Point mutations in a minibinder against an Immunity protein 45 domain

The target is an Immunity protein 45 domain-containing protein from Pseudomonadota, possibly a single domain of it.

Target sequence: MKWSKLIDFDEQYLQRGYLLKFKAHYPFEEEVIMMLAEAPDKDGFALITISGYKAGINCYQKLPVSEITKDWLIFNWKKWVWPESELDDVFVRSQLNYDEI

Starting sequence of the 78-residue minibinder: SSKAKAKALIAEAENELKKLRKKLKENPPKDEKERKAILAMIEKIRGLLEKAKKLGGDEDDIQAIANKVNMIFAHIEH

Structure prediction before any mutation:
Amino acid sequence: MKWSKLIDFDEQYLQRGYLLKFKAHYPFEEEVIMMLAEAPDKDGFALITISGYKAGINCYQKLPVSEITKDWLIFNWKKWVWPESELDDVFVRSQLNYDEI
Amino acid sequence: SSKAKAKALIAEAENELKKLRKKLKENPPKDEKERKAILAMIEKIRGLLEKAKKLGGDEDDIQAIANKVNMIFAHIEH
């Protein structure tokens, strides 16, 4: 899979369906992939876990913004997603395309 | 003031979340007693956030902590 470091990502905006990968720990696996999703109330964005045996557990992490910029996510990653991350160890990719499935 | 008290409660909740994360990383629960202790830490944090909300605490600060706590709670194995 083609992953970019979030800090090196060359798009200004992240879109629904984009994936974020970062190191974690219990109750997650050692590496987690989350998808940027439509918020459950259809207002803005949320994150959901899609990797491992915990994939699809019904817990949407609603974000406080109606659009996600790279800069917002970098500045707000520790507060809103995972406080223990080193930001140069957070990875992003665009949506999967047909050739990758 | 109510907002000063709310800010202090949010700071306490953040500190308790740090303790919770450290415990989960270094000493994951191995039995039901330890799991119940983790759940009690979660309920303490939730209680602090509820009080802060009633006192007019910063909504984003409260929600950011709640998101992280809720994520942990949903992913804890039984």

The site consists mostly of target loops, which carry Tyr26, Pro27, Phe28, several residues between Lys54 and Lys62, and Trp82 to Glu84. A target helix adds Lys79 and Trp80, and strands add Met34 and Thr49. The binder meets this surface with helix 1, the loop after it, and helix 3. All structures and changes in binding described here are computed predictions, not measurements.

Each mutant is made from and compared with the template, the best design so far. Residues belong to the binder unless marked as the target's.

(1) Ala64 to Leu is predicted to bind much more weakly. Both side chains lie on helix 3 against target Lys79 and Trp80, but with leucine, Asp60 and Gln63 leave the tryptophan and Asp61 loses its salt bridge to the lysine. The extra bulk probably wedges the helix away.

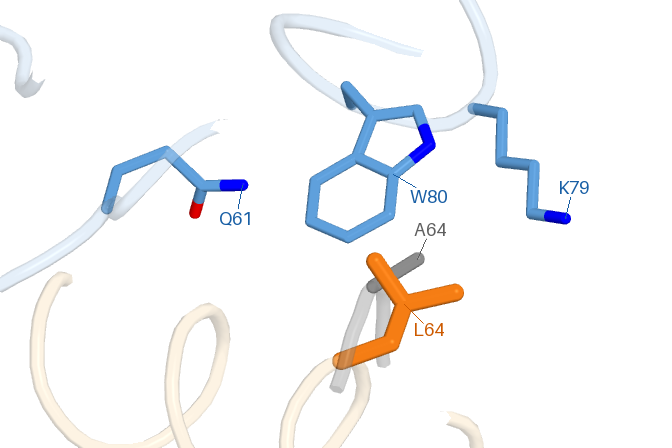
Ala64 to Leu beside target Gln61, Lys79 and Trp80, with the old side chain gray, the new one orange and target residues blue. Only one of the repeated predictions is pictured each time, with dashes for its possible hydrogen bonds; the text goes by what most predictions agree on, which may be fewer bonds.

(2) Together, Leu24 to His, Gln63 to Met and Glu77 to Phe give far weaker predicted binding. In the template, Leu24 rests on target Tyr26 and Gln63 on target Trp80, while Glu77, in a loop, has no stable partner. The mutant cannot be placed reliably on the target, so contacts cannot explain the loss.

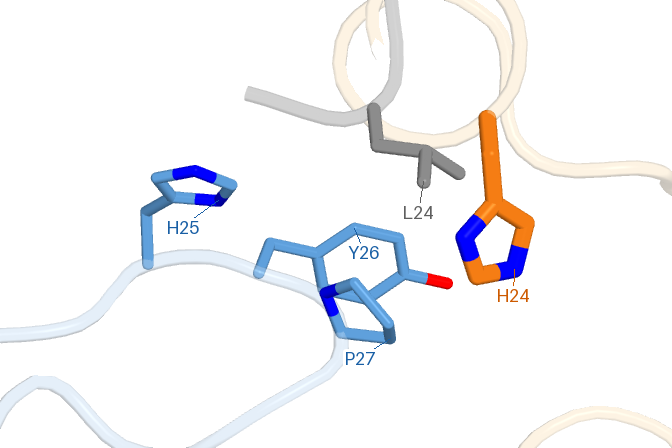
Leu24 to His near target His25, Tyr26 and Pro27.

(3) Arg21 to Leu is predicted to bind more tightly and becomes the template. On helix 1, arginine touches only target Pro83, whereas leucine also reaches target Trp82. A nonpolar side chain plausibly suits these two rings better than a charged one. Elsewhere, His78 gains a contact with target Lys54.

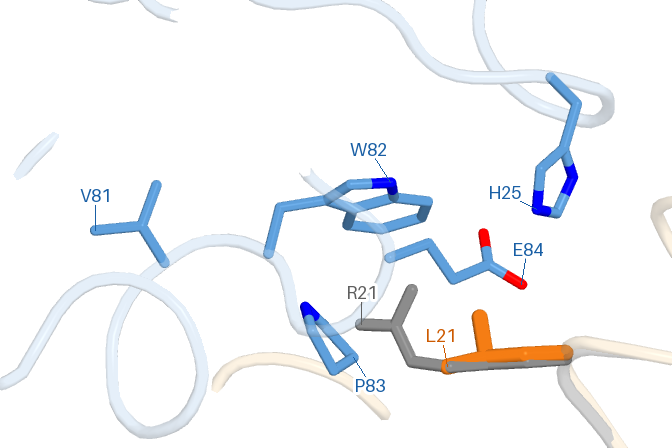
Arg21 to Leu with target Trp82, Pro83 and Glu84.

(4) With Leu24 to His alone, the design is predicted to bind much more weakly. Leucine on helix 1 sits against target Tyr26, but histidine only grazes that ring and target His25. The polar replacement appears to give up useful hydrophobic packing.

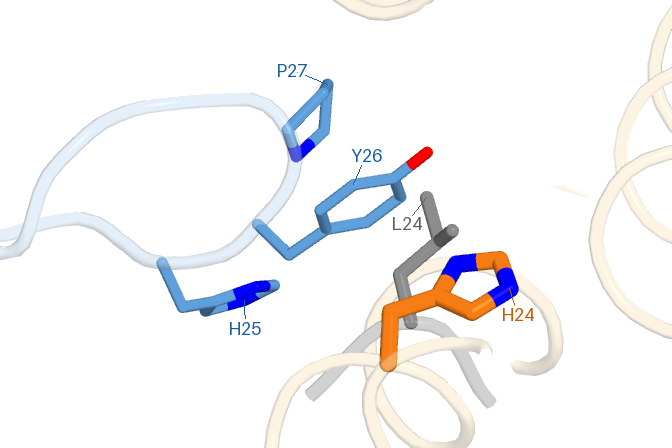
Leu24 to His facing target His25, Tyr26 and Pro27.

(5) Leu24 to Trp weakens predicted binding greatly. Tryptophan keeps the contact with target Tyr26 and adds target Pro27, so lost contacts do not explain the result. The position may need leucine's size and shape as well as its hydrophobicity.

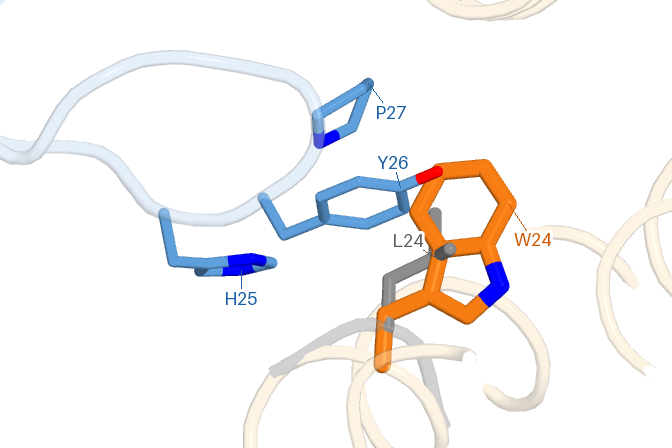
Leu24 to Trp beside target His25, Tyr26 and Pro27.

(6) Gln63 to Ser leaves predicted binding about the same and is not kept. The shorter side chain on helix 3 still touches target Trp80, suggesting that glutamine's length is dispensable. The contact of His78 with target Lys54 disappears at no evident cost.

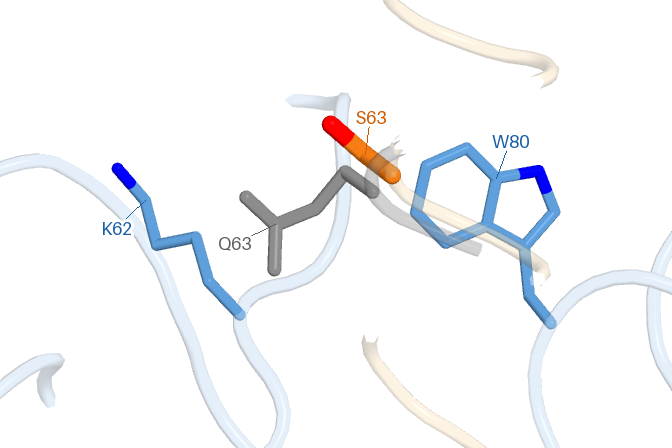
Gln63 to Ser with target Lys62 and Trp80.

(7) His75 to Tyr is predicted to bind about as tightly as the template, which stays. Either ring on helix 3 meets target Pro27, Phe28 and Lys54, and a backbone hydrogen bond to that lysine persists. Contact with target Ile57 is lost, while Asn67 gains a backbone hydrogen bond to target Gln61. The two rings seem to serve similarly.

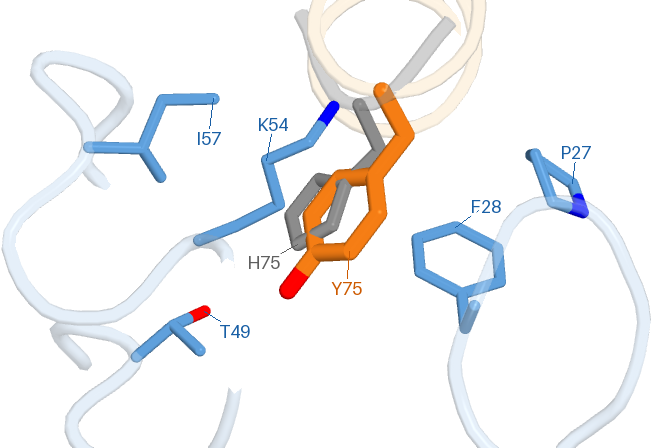
His75 to Tyr among target Pro27, Phe28, Thr49, Lys54 and Ile57.

(8) The mutant combining Leu24 to Ile, Asp61 to Tyr and His75 to Leu is predicted to bind more weakly. Ile24 touches target His25 as well as Tyr26, and Leu75 keeps the histidine's partners. Tyr61 lies against target Lys79 but cannot form aspartate's salt bridge. Met71 also parts from target Met34, and His78 from target Lys54. The lost charge pair is a plausible cause, though no mutation is isolated.

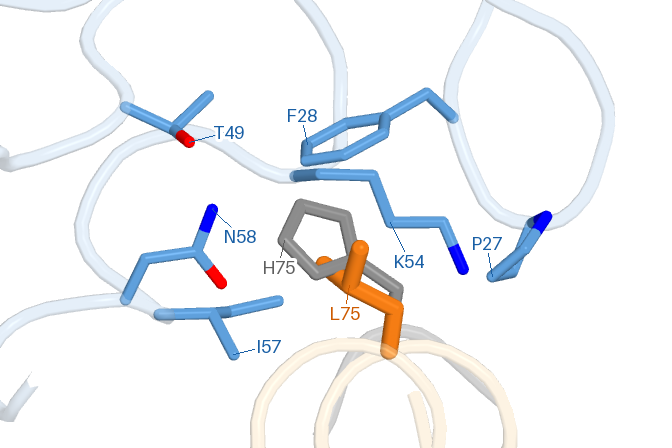
His75 to Leu among target Pro27, Phe28, Lys54 and Ile57.

(9) Ala74 to Ser makes little difference to predicted binding and is not carried forward. Both residues contact target Cys59 from helix 3, so a small hydroxyl group seems to fit. His78 again loses target Lys54.

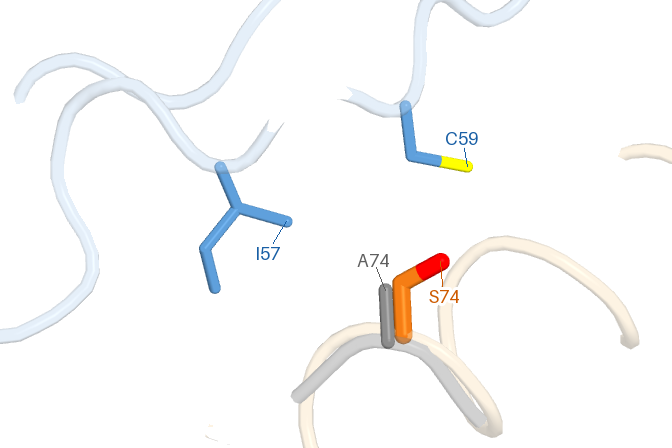
Ala74 to Ser next to target Ile57 and Cys59.

(10) For Ala64 to Val, predicted binding is much weaker. Valine still meets target Lys79 and Trp80, but Leu21 loses target Pro83. With the leucine result at position 64, this suggests that a larger side chain here shifts the binder and disturbs other contacts.

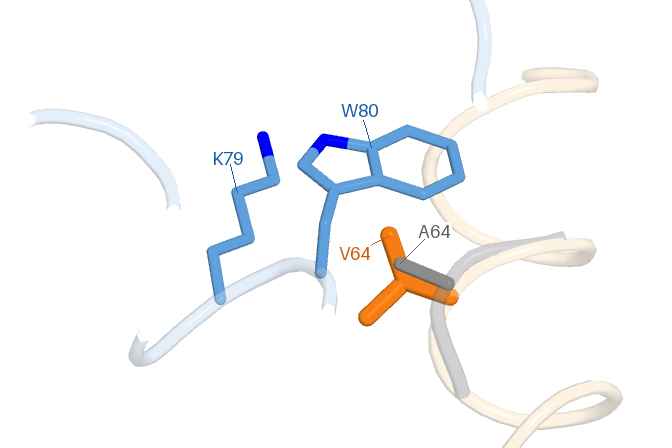
Ala64 to Val beside target Lys79 and Trp80.

(11) Lys25 to Thr is predicted to bind more weakly. Threonine on helix 1 stays against target His25 and adds a hydrogen bond to it, while Ile72 gains target Trp82 and His78 loses target Lys54. These contacts offer no clear explanation, although removing a positive charge near target Glu84 may matter.

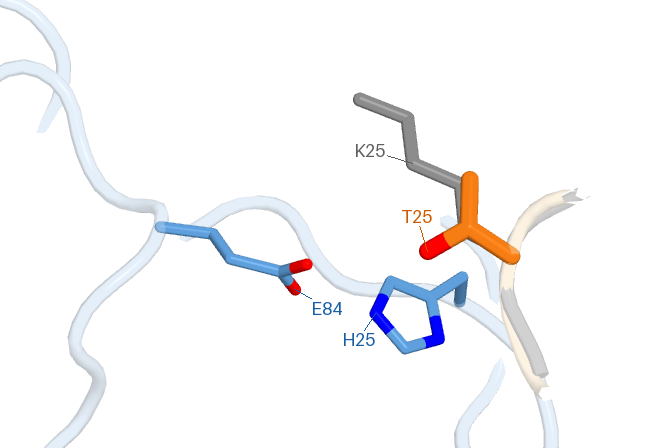
Lys25 to Thr with target His25 and Glu84.

(12) Combining Leu24 to Phe, Lys25 to Gln and Ala74 to Val sharply weakens predicted binding. Phe24 adds target Pro27 to its Tyr26 contact, Val74 adds target Ile57 to Cys59, and His78 gains a backbone hydrogen bond to target Lys54. However, Gln25 leaves target His25 and only brushes Glu84, Leu21 loses target Pro83, and Ile72 loses target Pro27. A ring at position 24 may fit poorly, as before, but the three effects cannot be separated.

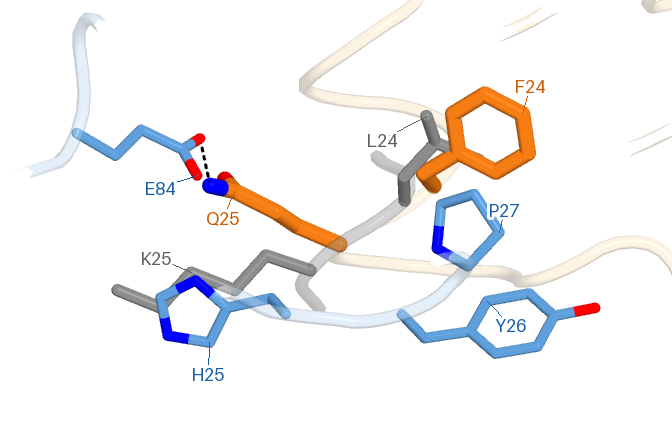
Leu24 to Phe and Lys25 to Gln near target His25, Tyr26, Pro27 and Glu84.

(13) Asp60 to Ile is predicted to bind about equally well, and the template is unchanged. Either residue on helix 3 touches target Trp80, so the negative charge seems unnecessary here. His78 once more loses target Lys54.

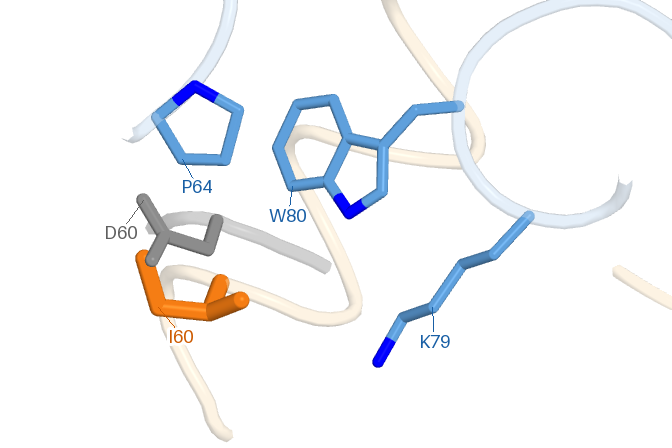
Asp60 to Ile with target Pro64, Lys79 and Trp80.

(14) With Lys18 to Met, Lys25 to Arg and Asn27 to Asp, the design is predicted to bind more tightly, and all three mutations enter the template. Met18 on helix 1 reaches target Pro83, where lysine had no lasting contact. Arg25 keeps target His25 and adds a salt bridge to target Glu84. Loop position 27 has no stable partner before or after. The new packing and charge pair are likely contributors, but neither is tested alone.

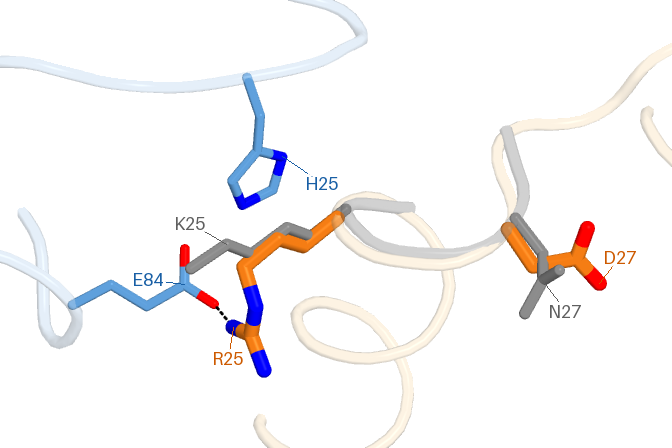
Lys25 to Arg and Asn27 to Asp with target His25 and Glu84.

(15) Met71 to Leu tightens predicted binding and is carried forward. Leucine on helix 3 retains target Phe28, Met34 and Gln61 but gives up target Trp82. Leu21 gains target Glu84 and Gln63 gains target Lys62, while Ile72 loses target Pro27 and His75 loses target Ile57 and a hydrogen bond to target Thr49. With such mixed changes the cause is uncertain, but the shorter, less flexible leucine may seat better in this largely nonpolar patch.

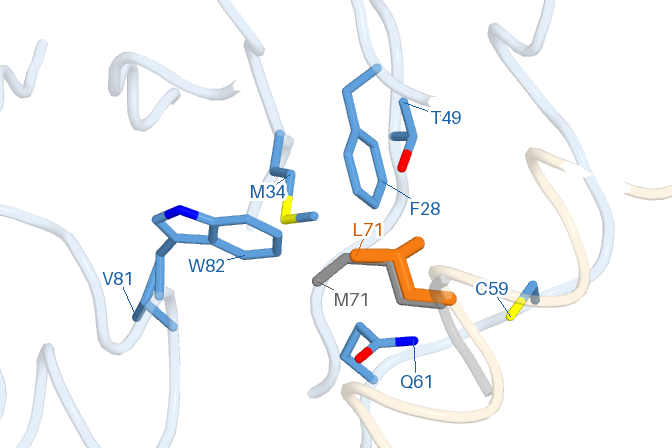
Met71 to Leu among target Phe28, Met34, Gln61 and Trp82.

(16) The mutant carrying Leu21 to Arg, Ala66 to Leu and Leu71 to Phe is predicted to bind far more weakly. Arg21 forms a salt bridge with target Glu84 but leaves target Trp82, Phe71 adds target Cys59, and position 66 makes no consistent contact either way. Among other shifts, Met18 loses target Pro83, Ile72 moves from target Phe28 to Pro27, and His75 regains hydrogen bonds. Reversing mutant 3 probably contributes, and bulk at position 71 may too, though neither is isolated here.

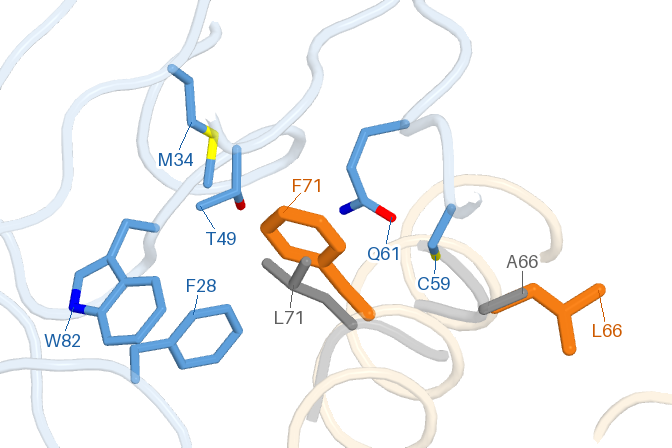
Leu71 to Phe and Ala66 to Leu with target Phe28, Met34, Cys59 and Gln61.

(17) Gln63 to Phe is predicted to bind more weakly. Like glutamine, phenylalanine touches target Lys62 and Trp80. Further along helix 3, Ile72 regains target Pro27, and His75 regains target Ile57 and a backbone hydrogen bond to target Lys54. The contacts do not account for the decline.

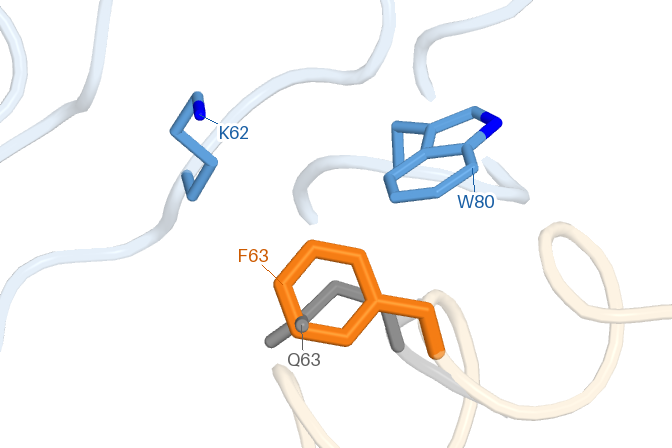
Gln63 to Phe beside target Lys62 and Trp80.

The best design overall is mutant 15, which carries Lys18 to Met, Arg21 to Leu, Lys25 to Arg, Asn27 to Asp and Met71 to Leu. It is predicted to bind much more tightly than the starting design, and its interface is modelled with confidence.

Final sequence: SSKAKAKALIAEAENELMKLLKKLREDPPKDEKERKAILAMIEKIRGLLEKAKKLGGDEDDIQAIANKVNLIFAHIEH

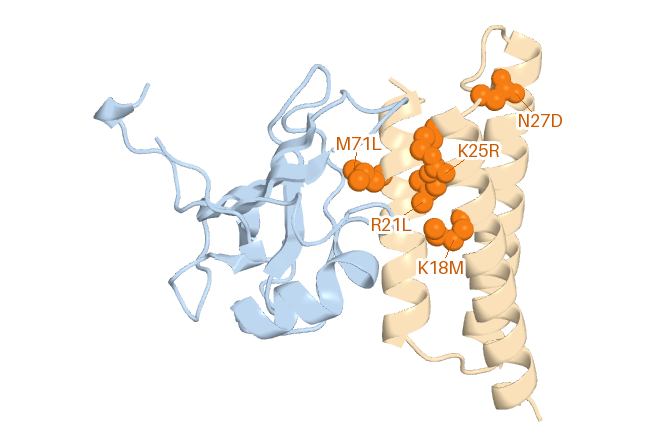
The final complex, with the target pale blue, the binder pale orange and side chains that differ from the start as orange spheres.

On helix 1, the predictions favor leucine at position 21 against target Trp82 and Pro83, and at position 24 against target Tyr26. They also favor, as part of a joint change, Met18 on target Pro83 and Arg25 paired with target Glu84. On helix 3, they favor leucine at position 71 against target Phe28 and Met34, a small alanine at 64 against target Lys79 and Trp80, and possibly an acid at 61 to pair with that lysine. Positions 60, 63, 74 and 75 tolerate isoleucine, serine, serine and tyrosine, respectively. The changes to avoid, on these predictions, are larger side chains at 64, aromatic rings at 24, threonine at 25 and phenylalanine at 63.